# Antibody Fv variants against ribosomal protein eL22

The target was large ribosomal subunit protein eL22 from Schizosaccharomyces pombe.

Target sequence (residues unprefixed): MVKKNTKVSNKYIIDATAAVNDKIFDVAAFEKYLIDRIKVDGKTGNLGSSVVVSREGSSKIAVIAHIDFSGRYLKYLTKKFLKKHSLRDWLRVVSTKKGVYELRYYNVVVGNDEEEQ

Starting Fv (heavy chain H:, light chain L:, each numbered sequentially): VH: EVQLVESGGGLVQPGRSLRLSCTASGFTFSNYIISWVRQAPGKGLEWVAEITIFYLSYHTEYAESVKGRFTISRDDSKSIVYLQMNSLRTEDTALYYCTREGKVYNPGIDRLVWFMDVWGKGTTVTVSS VL: DIQMTQSPSSVSASVGDRVTITCRASQSVSSALNWYQQKPGKAPKLLIYAASTLQSGVPSRFSGSGSGTDFTLTISSLQPEDFASYFCQQSASSRSTFGGGTKVEME

This is the structural model for those sequences.
């Protein structure tokens, strides 16, 4: 019986610099959201040492995963956060390189509220 | 219709306190940054304070001339913003406007630009002995 | 704080005149520069935002230009309802500031 001994260790960066500078994004709130919402073994609040979420400077979040963890999942959670706070019409999540995501504005003017709860 | 209505102005002596209120209607108040702007008699406009929204932790900013004396706050459940003015001085005498901050993405600079798109009619504060 | 210097402080003009008002920032505000109109006894009204974009309902005789530190509001053909005070405002920094205002009055 052979299992490949693969070290699972991926670092992801979410760069929110533009949105933080423009007063529409709170990195601390996003950090807490990720800590609360990332599922490990199907459960939220179960990060332990398997997934580490931290601030990187004043405008970036680092996610270090020691388990199998996809960039697509991180992108999904990030989009969900943006929708929760009515930011989806303003910001998109762009992969700028492997493991690095950036919150960028749409290239056209968007001026509506999408979410009313 | 989108409206901001200020109240709570009056005549007060220097060193005393006054609280202004701004009641919003016709829009989703909790999604907007709100500011106070004042205008002394015969003078120009002076930005006083702003308060952001819940998911931005209700961060506040103040003009240097009022910092430490004025406190802006909001109650989203009532659609009201407040300006608590302590240690009032004669130079605080002004018409106080409540404003709503609009925003737009400007592709030429790849940034958001903020502006005051809705103004109330103001409430007058007179600080005099 | 960013200082906004507005000139002239007043201008006398007649209906039909072209009126130009300037606003200079002490440091770059990029395009985060707005113009407001205030008629006597009234609250200010947003006229132009982001240096050059007209607010809805604002007549096309108003135009704004500039970027960085130097900005201009132009009224191409002054109308009777345009006699008012005009203020520029920077929103680039966390502490917004206004220019001193320009009163446009009948000659």
């Amino acid at each position: 019986m052979v299992k490949k001994n693969t070290k699972v260790s991926n670092k992801y960066i979410i760069d929110a610099t533009a949105a933080v500078n423009d007063k529409i994004f709170d990195v601390a709130a996003f950090e807490k959201y990720l800590i609360d919402r990332i599922k490990v073994d199907g459960k939220t609040g179960n990060l332990g040492s398997s997934v580490v979420v931290s601030r990187e400077g004043s405008s970036k979040i680092a996610v270090i995963a020691h388990i199998d963890f996809s960039g697509r999942y991180l992108k999904y959670l990030t989009k969900k956060f943006l929708k929760k706070h009515s930011l989806r019409d303003w910001l998109r999540v762009v992969s700028t390189k492997k493991g690095v995501y950036e919150l960028r504005y749409y290239n056209v003017v968007v001026g509506n509220d999408e979410e009313e709860q | 219709e989108v409206q901001l209505v200020e109240s709570g102005g009056g005549l007060v002596q220097p060193g005393r306190s006054l609280r202004l209120s701004c009641t919003a209607s016709g829009f989703t108040f909790s999604n907007y940054i709100i500011s106070w702007v004042r205008q002394a008699p015969g003078k120009g406009l002076e930005w006083v304070a702003e308060i952001t929204i819940f998911y931005l932790s209700y961060h506040t900013e103040y003009a240097e001339s009022v910092k430490g004396r004025f406190t802006i706050s909001r109650d989203d459940s009532k659609s009201i913003v407040y300006l608590q003015m302590n240690s009032l001085r004669t130079e605080d005498t002004a018409l106080y406007y409540c404003t709503r901050e609009g925003k737009v993405y400007n592709p030429g600079i790849d940034r958001l630009v903020w502006f005051m798109d809705v103004w109330g009619k103001g409430t007058t504060v007179t600080v005099s002995s | 704080d960013i200082q906004m210097t507005q000139s002239p402080s007043s201008v006398s003009a007649s209906v039909g005149d072209r009126v130009t008002i300037t606003c200079r920032a002490s440091q770059s505000v990029s395009s985060a520069l707005n113009w407001y109109q205030q008629k006597p006894g009234k609250a200010p009204k947003l006229l132009i935002y982001a240096a050059s974009t007209l607010q809805s309902g604002v007549p096309s005789r108003f135009s704004g230009s500039g970027s960085g530190t130097d900005f201009t509001l132009t009224i191409s053909s002054l109308q009777p309802e345009d006699f008012a005070s005009y203020f520029c405002q920077q929103s680039a920094s966390s502490r917004s500031t206004f220019g001193g205002g320009t009163k446009v009055e009948m000659e």

All structures and changes in binding were computed predictions, and none was measured at the bench.

## 1. H:Leu112Ile

Relative to the starting design, H:Leu112Ile made the predicted interaction with eL22 stronger. In this CDR-H3 position, both residues packed against Asp22, Ile24, Trp90 and Tyr105 and hydrogen-bonded to Asp22 through the backbone. Isoleucine branches closer to the backbone, but the unchanged partners left the gain unexplained. The candidate became the incumbent.

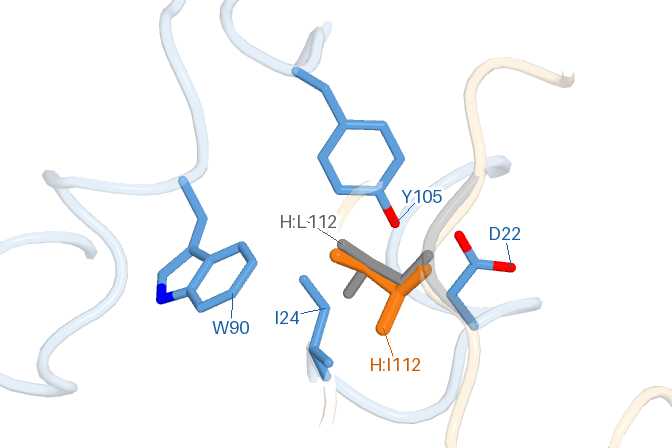
H:Leu112Ile, old side chain gray and new orange, with target residues Asp22, Ile24, Trp90 and Tyr105 in blue. Only one of the repeated predictions is pictured each time, with dashes for its possible hydrogen bonds; the description keeps to bonds found in a majority of the models.

## 2. H:Val104Ala/L:Ala32Arg

H:Val104Ala/L:Ala32Arg had essentially no effect on modelled binding. In CDR-H3, H:Val104 had grazed Trp90, and alanine grazed Trp90 and Val110. In CDR-L1, arginine formed a salt bridge with Asp22 where alanine had made no steady contact. Hydrogen bonds also appeared between the heavy chain and the target's acidic tail. These additions brought no net benefit, and neither swap was kept.

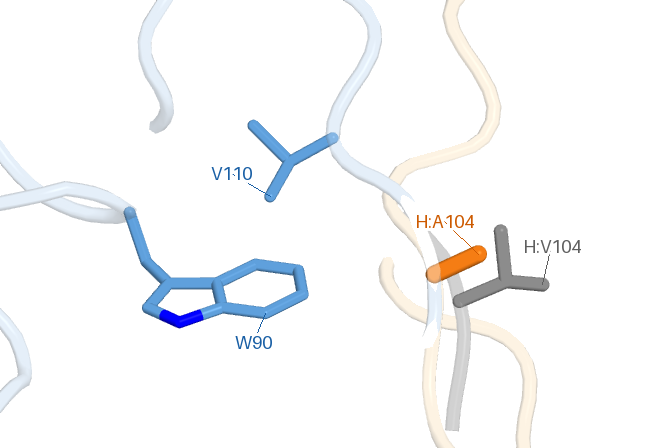
H:Val104Ala with Trp90 and Val110.

## 3. H:Leu56Arg/H:Lys103Phe

H:Leu56Arg/H:Lys103Phe was predicted to leave the Fv binding far less tightly. H:Leu56 in CDR-H2 had rested on Lys23, Ile24 and Phe25, and H:Lys103 in CDR-H3 on Ile24 and Trp90. The candidate could not be placed reliably, so its contacts were unknown. A positive charge near Lys23, or a rigid ring replacing flexible lysine, may have disrupted the fit. The incumbent stayed.

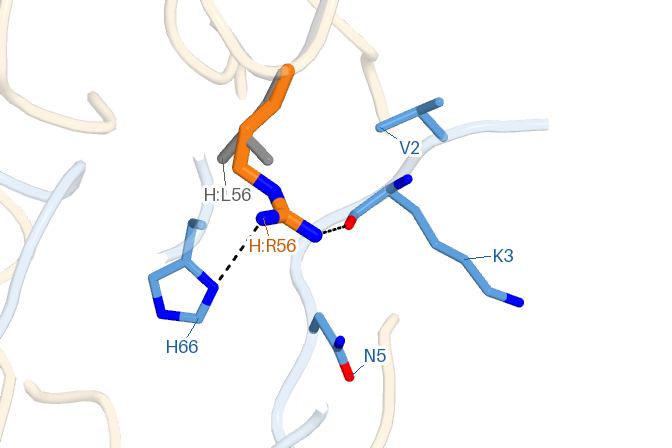
H:Leu56Arg with Val2, Lys3, Asn5 and His66, the old binder laid onto the new pose.

## 4. H:Lys103Pro/H:Ile112Leu

The H:Lys103Pro/H:Ile112Leu candidate formed a weaker computed complex than the incumbent. The Fv adopted a different pose: H:Pro103 lay against Ser49 and Val52, and H:Leu112 against Val52, replacing the contacts around Ile24 and Trp90. Leucine had supported the original pose before, so proline's constraint on the loop backbone seemed the likelier cause of the move. Both swaps were dropped.

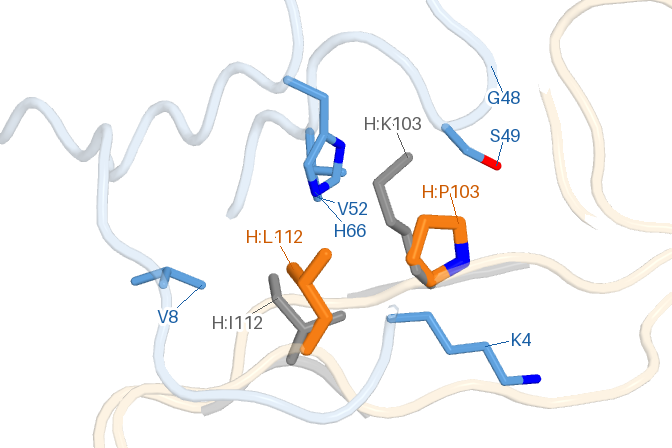
H:Lys103Pro/H:Ile112Leu with Gly48, Ser49 and Val52, the old binder laid onto the new pose.

## 5. H:Asn31Lys/L:Ala32Arg

H:Asn31Lys/L:Ala32Arg slightly improved predicted affinity. L:Arg32 again added a salt bridge to Asp22, while neither asparagine nor lysine at H:31 in CDR-H1 held a steady contact. The bridge was a plausible contributor, though it had also appeared in neutral candidate 2 and was not tested alone. Both swaps entered the incumbent.

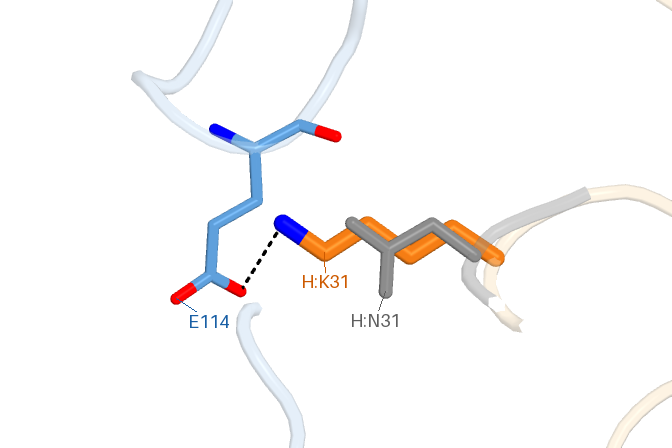
H:Asn31Lys with Glu114.

## 6. H:Val104Ala/H:Ile112Leu

H:Val104Ala/H:Ile112Leu was a loss for modelled binding. Both positions kept their partners, but H:Tyr105 lost its packing against Trp90, H:Trp114 against Ile24 and H:Leu56 against Lys23. Together the swaps may have loosened the seating of CDR-H3 on the hydrophobic patch, despite new contacts such as H:Pro107 with Val108. Neither was kept.

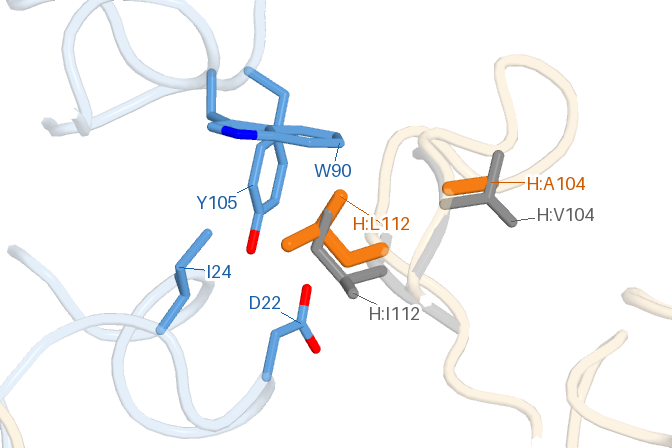
H:Val104Ala/H:Ile112Leu with Asp22, Ile24, Trp90 and Tyr105.

## 7. H:Leu56Ser/H:Asp110Tyr

Compared with the incumbent, H:Leu56Ser/H:Asp110Tyr made the predicted interaction much weaker. Leucine had covered Lys23 through Asp26, whereas serine hydrogen-bonded to Asp26 and touched Ala29. In CDR-H3, H:Asp110 had brushed Tyr105, and its replacement leaned on Asn107. The pose shifted, and H:Ser57 lost its hydrogen bond to Asp26. Losing nonpolar bulk at H:56 may have mattered, but the added ring could also have moved the Fv. The incumbent stood.

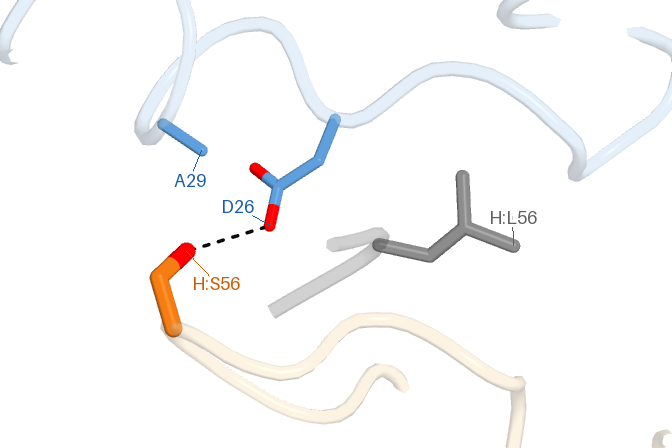
H:Leu56Ser with Asp26 and Ala29, the old binder laid onto the new pose.

## 8. H:Ile33Phe/L:Arg32Tyr

H:Ile33Phe/L:Arg32Tyr had no clear effect on computed binding. In CDR-H1, phenylalanine packed against Lys23, which isoleucine had scarcely reached. Tyrosine at L:32 gave up the salt bridge and only skimmed Asp22, while H:Leu56 came away from Lys23 and Ile24. Gains and losses may have cancelled, and the candidate was set aside.

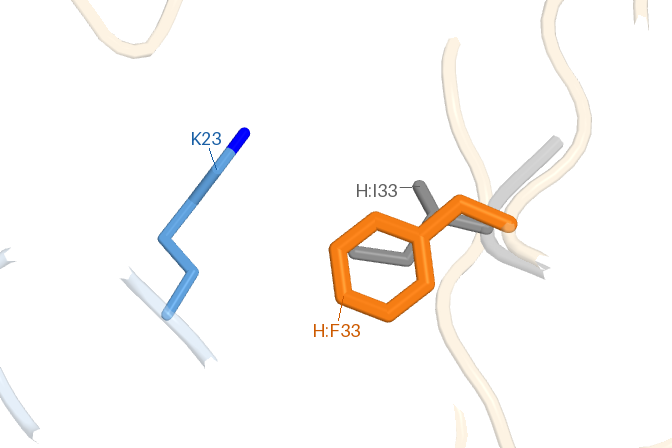
H:Ile33Phe with Lys23.

## 9. H:Ile112Leu

H:Ile112Leu was predicted to leave the Fv binding about as tightly. Leucine retained the backbone hydrogen bond to Asp22 and the same packing partners, although H:Tyr105 lost contact with Trp90. Isoleucine's advantage in candidate 1 therefore seemed to depend on the surrounding sequence, and the loss in candidate 6 apparently required H:Val104Ala, alone or in combination. The incumbent kept isoleucine.

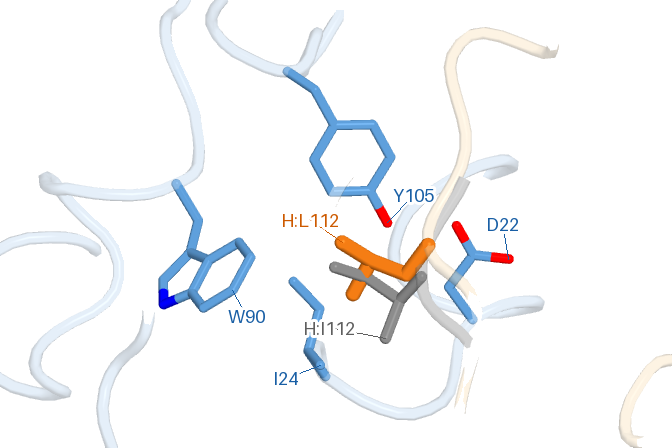
H:Ile112Leu with Asp22, Ile24, Trp90 and Tyr105.

## 10. H:Asn106Asp/L:Arg32Lys

The modelled complex with H:Asn106Asp/L:Arg32Lys was about as tight as the incumbent's. Neither residue at H:106 in CDR-H3 engaged the target steadily. Lysine at L:32 preserved the salt bridge to Asp22, suggesting that either positive side chain could serve there. The swaps were not carried forward.

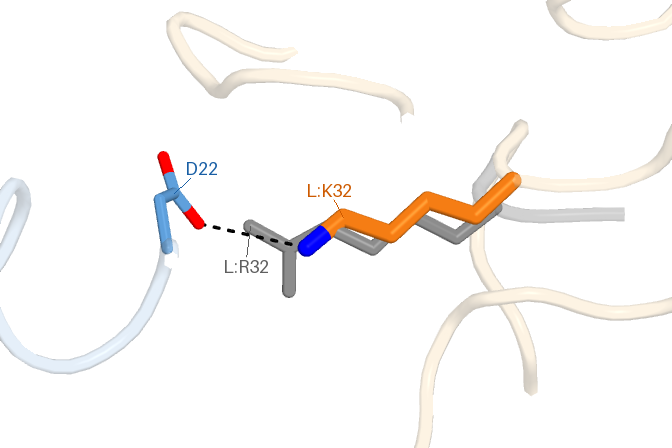
L:Arg32Lys with Asp22.

## 11. H:Tyr55Phe/H:Phe115Tyr

H:Tyr55Phe/H:Phe115Tyr left predicted affinity roughly as it was. In CDR-H2, H:Tyr55 had lain against His85 and Leu87, whereas phenylalanine contacted Ile24, Phe25, Asp26, Ala29, Phe81 and His85. Neighboring H:Leu56 lost Lys23, Ile24 and Phe25, so packing seemed partly to have changed hands. In CDR-H3, H:Tyr115 hydrogen-bonded to Asn112, where phenylalanine had lacked a steady partner. The incumbent was retained.

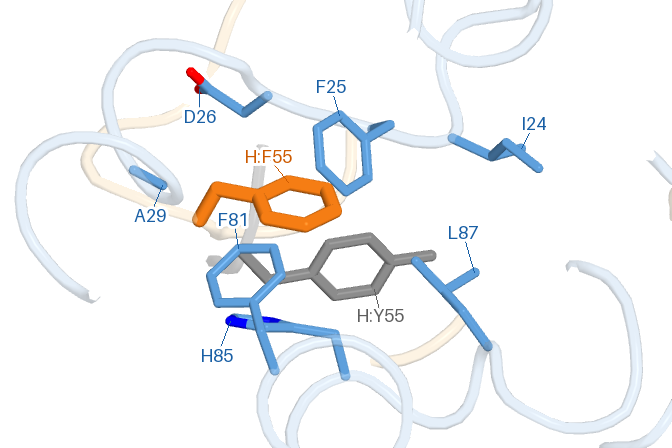
H:Tyr55Phe with Ile24, Phe25, Asp26, Ala29, Phe81, His85 and Leu87.

## 12. H:Thr28Lys/H:Lys103Arg

H:Thr28Lys/H:Lys103Arg was a loss for computed binding. H:Thr28 in CDR-H1 had no lasting contact, and lysine merely brushed Asp113. Arginine at H:103 kept Trp90 but lost Ile24, and H:Tyr105 left Trp90 and Asn107. The broad guanidinium group may have fitted this patch less well than lysine, though the swaps were not separated. A new salt bridge from H:Arg100 to Glu114 did not offset the loss, and both swaps were dropped.

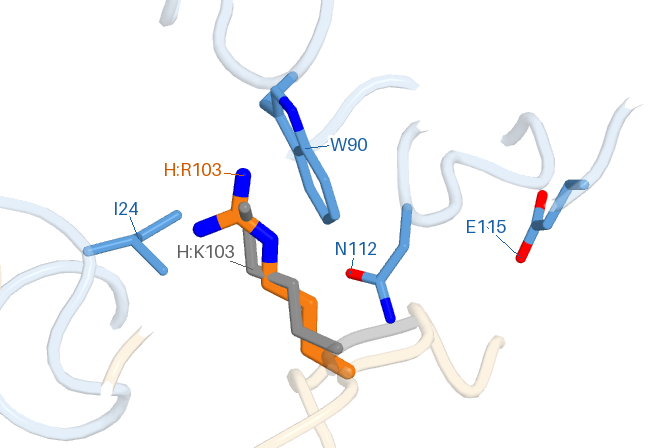
H:Lys103Arg with Ile24, Trp90, Asn112 and Glu115.

## 13. H:Ile33Phe/H:Val104Ala

Relative to the incumbent, H:Ile33Phe/H:Val104Ala strengthened the predicted interaction. Phenylalanine turned a marginal contact with Lys23 into packing, while alanine, like valine, only grazed Trp90. H:Tyr55 gained packing against Phe25 and Asp26 and a hydrogen bond to the Asp26 backbone, as H:Leu56 withdrew from Lys23, Ile24 and Phe25.

An aromatic ring can lie along lysine's aliphatic stem, and unlike in candidate 8, it did not come with the loss of L:Arg32. That offered a plausible reading, although neither swap was isolated. Both joined the incumbent.

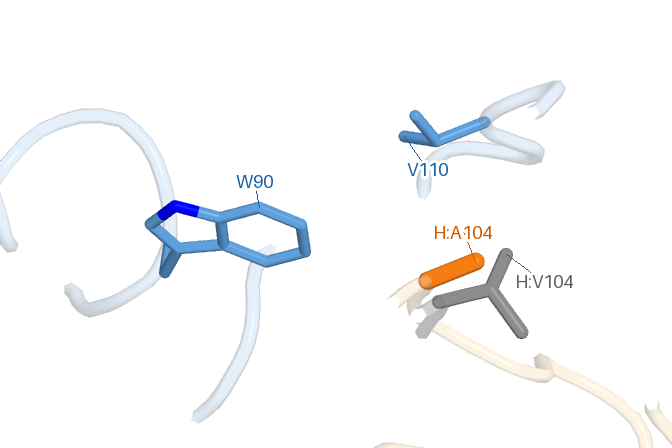
H:Val104Ala with Trp90 and Val110.

## 14. H:Phe33Ile/H:Tyr55Phe

H:Phe33Ile/H:Tyr55Phe was unfavorable for modelled binding. Isoleucine still packed against Lys23. H:Phe55 kept tyrosine's packing partners and added Ile24, but lacked the hydrogen bond to the Asp26 backbone. The pose shifted, and H:Trp114 lost Lys23. Removing the hydroxyl had been tolerated in candidate 11, so it may have mattered only once that bond existed; the smaller side chain at H:33 could equally have been responsible. The incumbent stayed.

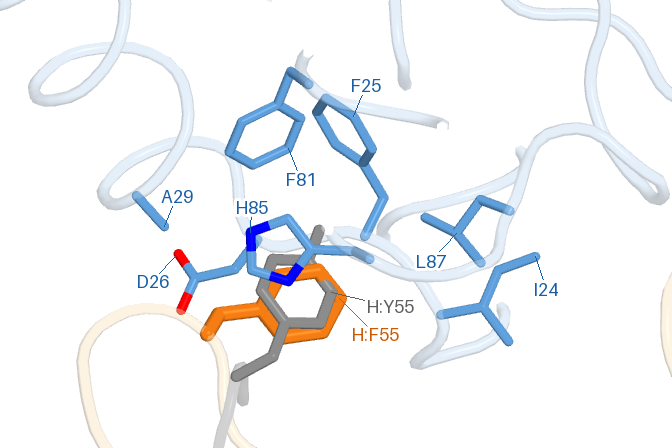
H:Tyr55Phe with Ile24, Phe25, Asp26, Ala29, Phe81, His85 and Leu87.

## 15. H:Trp114Tyr

H:Trp114Tyr left the Fv binding about as tightly in the prediction. At this CDR-H3 position, tyrosine preserved the hydrogen bond to the Asp22 backbone but lost tryptophan's packing against Lys23 and Ile24. An aromatic hydrogen-bond donor may have sufficed, or new contacts from H:Tyr32 and H:Arg100 to Glu115 may have compensated. Tryptophan was retained.

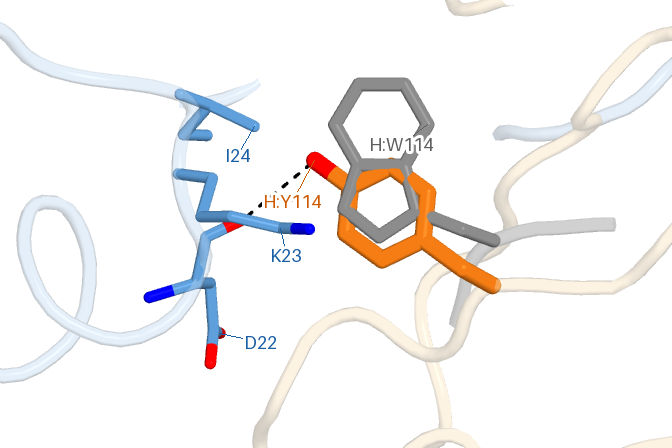
H:Trp114Tyr with Asp22, Lys23 and Ile24.

## 16. H:Ser57Arg/H:Tyr105Ile

The computed complex with H:Ser57Arg/H:Tyr105Ile was far weaker than the incumbent's. In CDR-H2, arginine formed a salt bridge with Asp26, which serine had only brushed. In CDR-H3, isoleucine kept the contacts with the target's Tyr105, Tyr106 and Asn107 and added a hydrogen bond between its backbone and that of Val108.

These local gains did not explain the result. The pose shifted, separating H:Phe33 from Lys23, H:Tyr55 from Ala29 and H:Leu56 from Asp26, so the cost may have lain in the wider fit. Neither swap was kept.

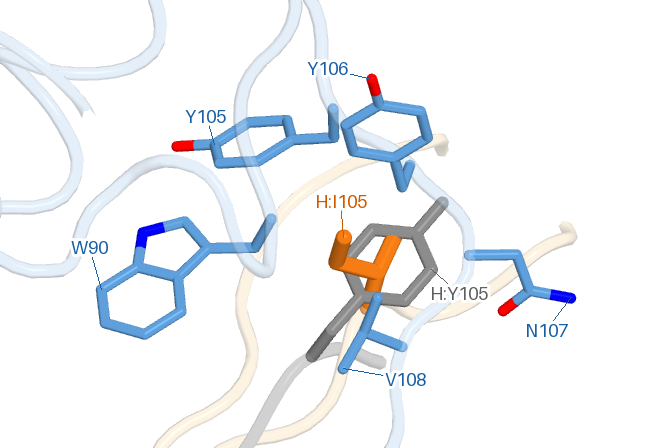
H:Tyr105Ile with target residues Trp90, Tyr105, Tyr106, Asn107 and Val108.

## Final design

Candidate 13 was the best overall, with predicted binding far stronger than the starting design's. It carried H:Asn31Lys/H:Ile33Phe/H:Val104Ala/H:Leu112Ile/L:Ala32Arg.

Final sequence: VH: EVQLVESGGGLVQPGRSLRLSCTASGFTFSKYFISWVRQAPGKGLEWVAEITIFYLSYHTEYAESVKGRFTISRDDSKSIVYLQMNSLRTEDTALYYCTREGKAYNPGIDRIVWFMDVWGKGTTVTVSS VL: DIQMTQSPSSVSASVGDRVTITCRASQSVSSRLNWYQQKPGKAPKLLIYAASTLQSGVPSRFSGSGSGTDFTLTISSLQPEDFASYFCQQSASSRSTFGGGTKVEME

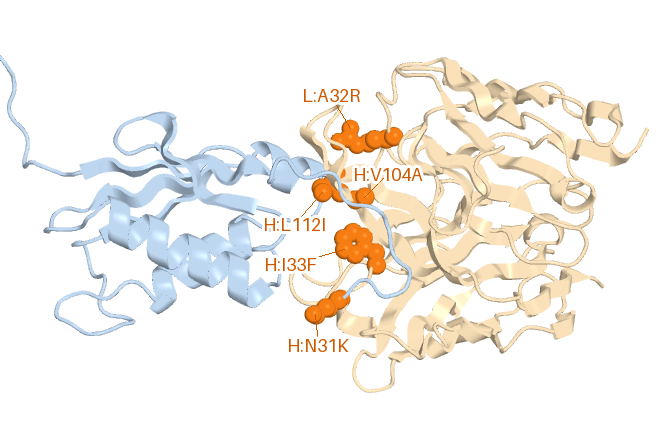
The whole final complex, with the target pale blue, the binder pale orange and side chains that differ from the start as orange spheres.

## What the predictions favored

The predictions favored a binder centered on Asp22 through Asp26 and the hydrophobic surface of Ile24, Trp90 and Tyr105. Asp22 was met by positive side chains, H:Arg111 and arginine or lysine at L:32, and its backbone by an aromatic donor at H:114, either tryptophan or tyrosine. Lys23 paired with acidic H:Glu50 and lay against the ring of H:Phe33. H:Glu50 and H:Arg111 were never varied, so their roles rested on contacts alone.

The hydrophobic surface suited lysine at H:103 and a branched aliphatic residue at H:112, where isoleucine matched or beat leucine. On the flanks, the favored design placed H:Tyr55 against Phe25, Phe81, His85 and Leu87 with a hydrogen bond to the Asp26 backbone, kept leucine at H:56, and laid H:Tyr105 along the target's Tyr105 through Asn107.

The changes to avoid, each seen only alongside another swap, were phenylalanine, proline or arginine at H:103, arginine or serine at H:56, and the pairs H:Ser57Arg/H:Tyr105Ile, H:Phe33Ile/H:Tyr55Phe and H:Val104Ala/H:Ile112Leu. Extra contacts with the acidic tail repeatedly came without a predicted gain, and new salt bridges did not rescue candidates that lost packing in the core of the interface.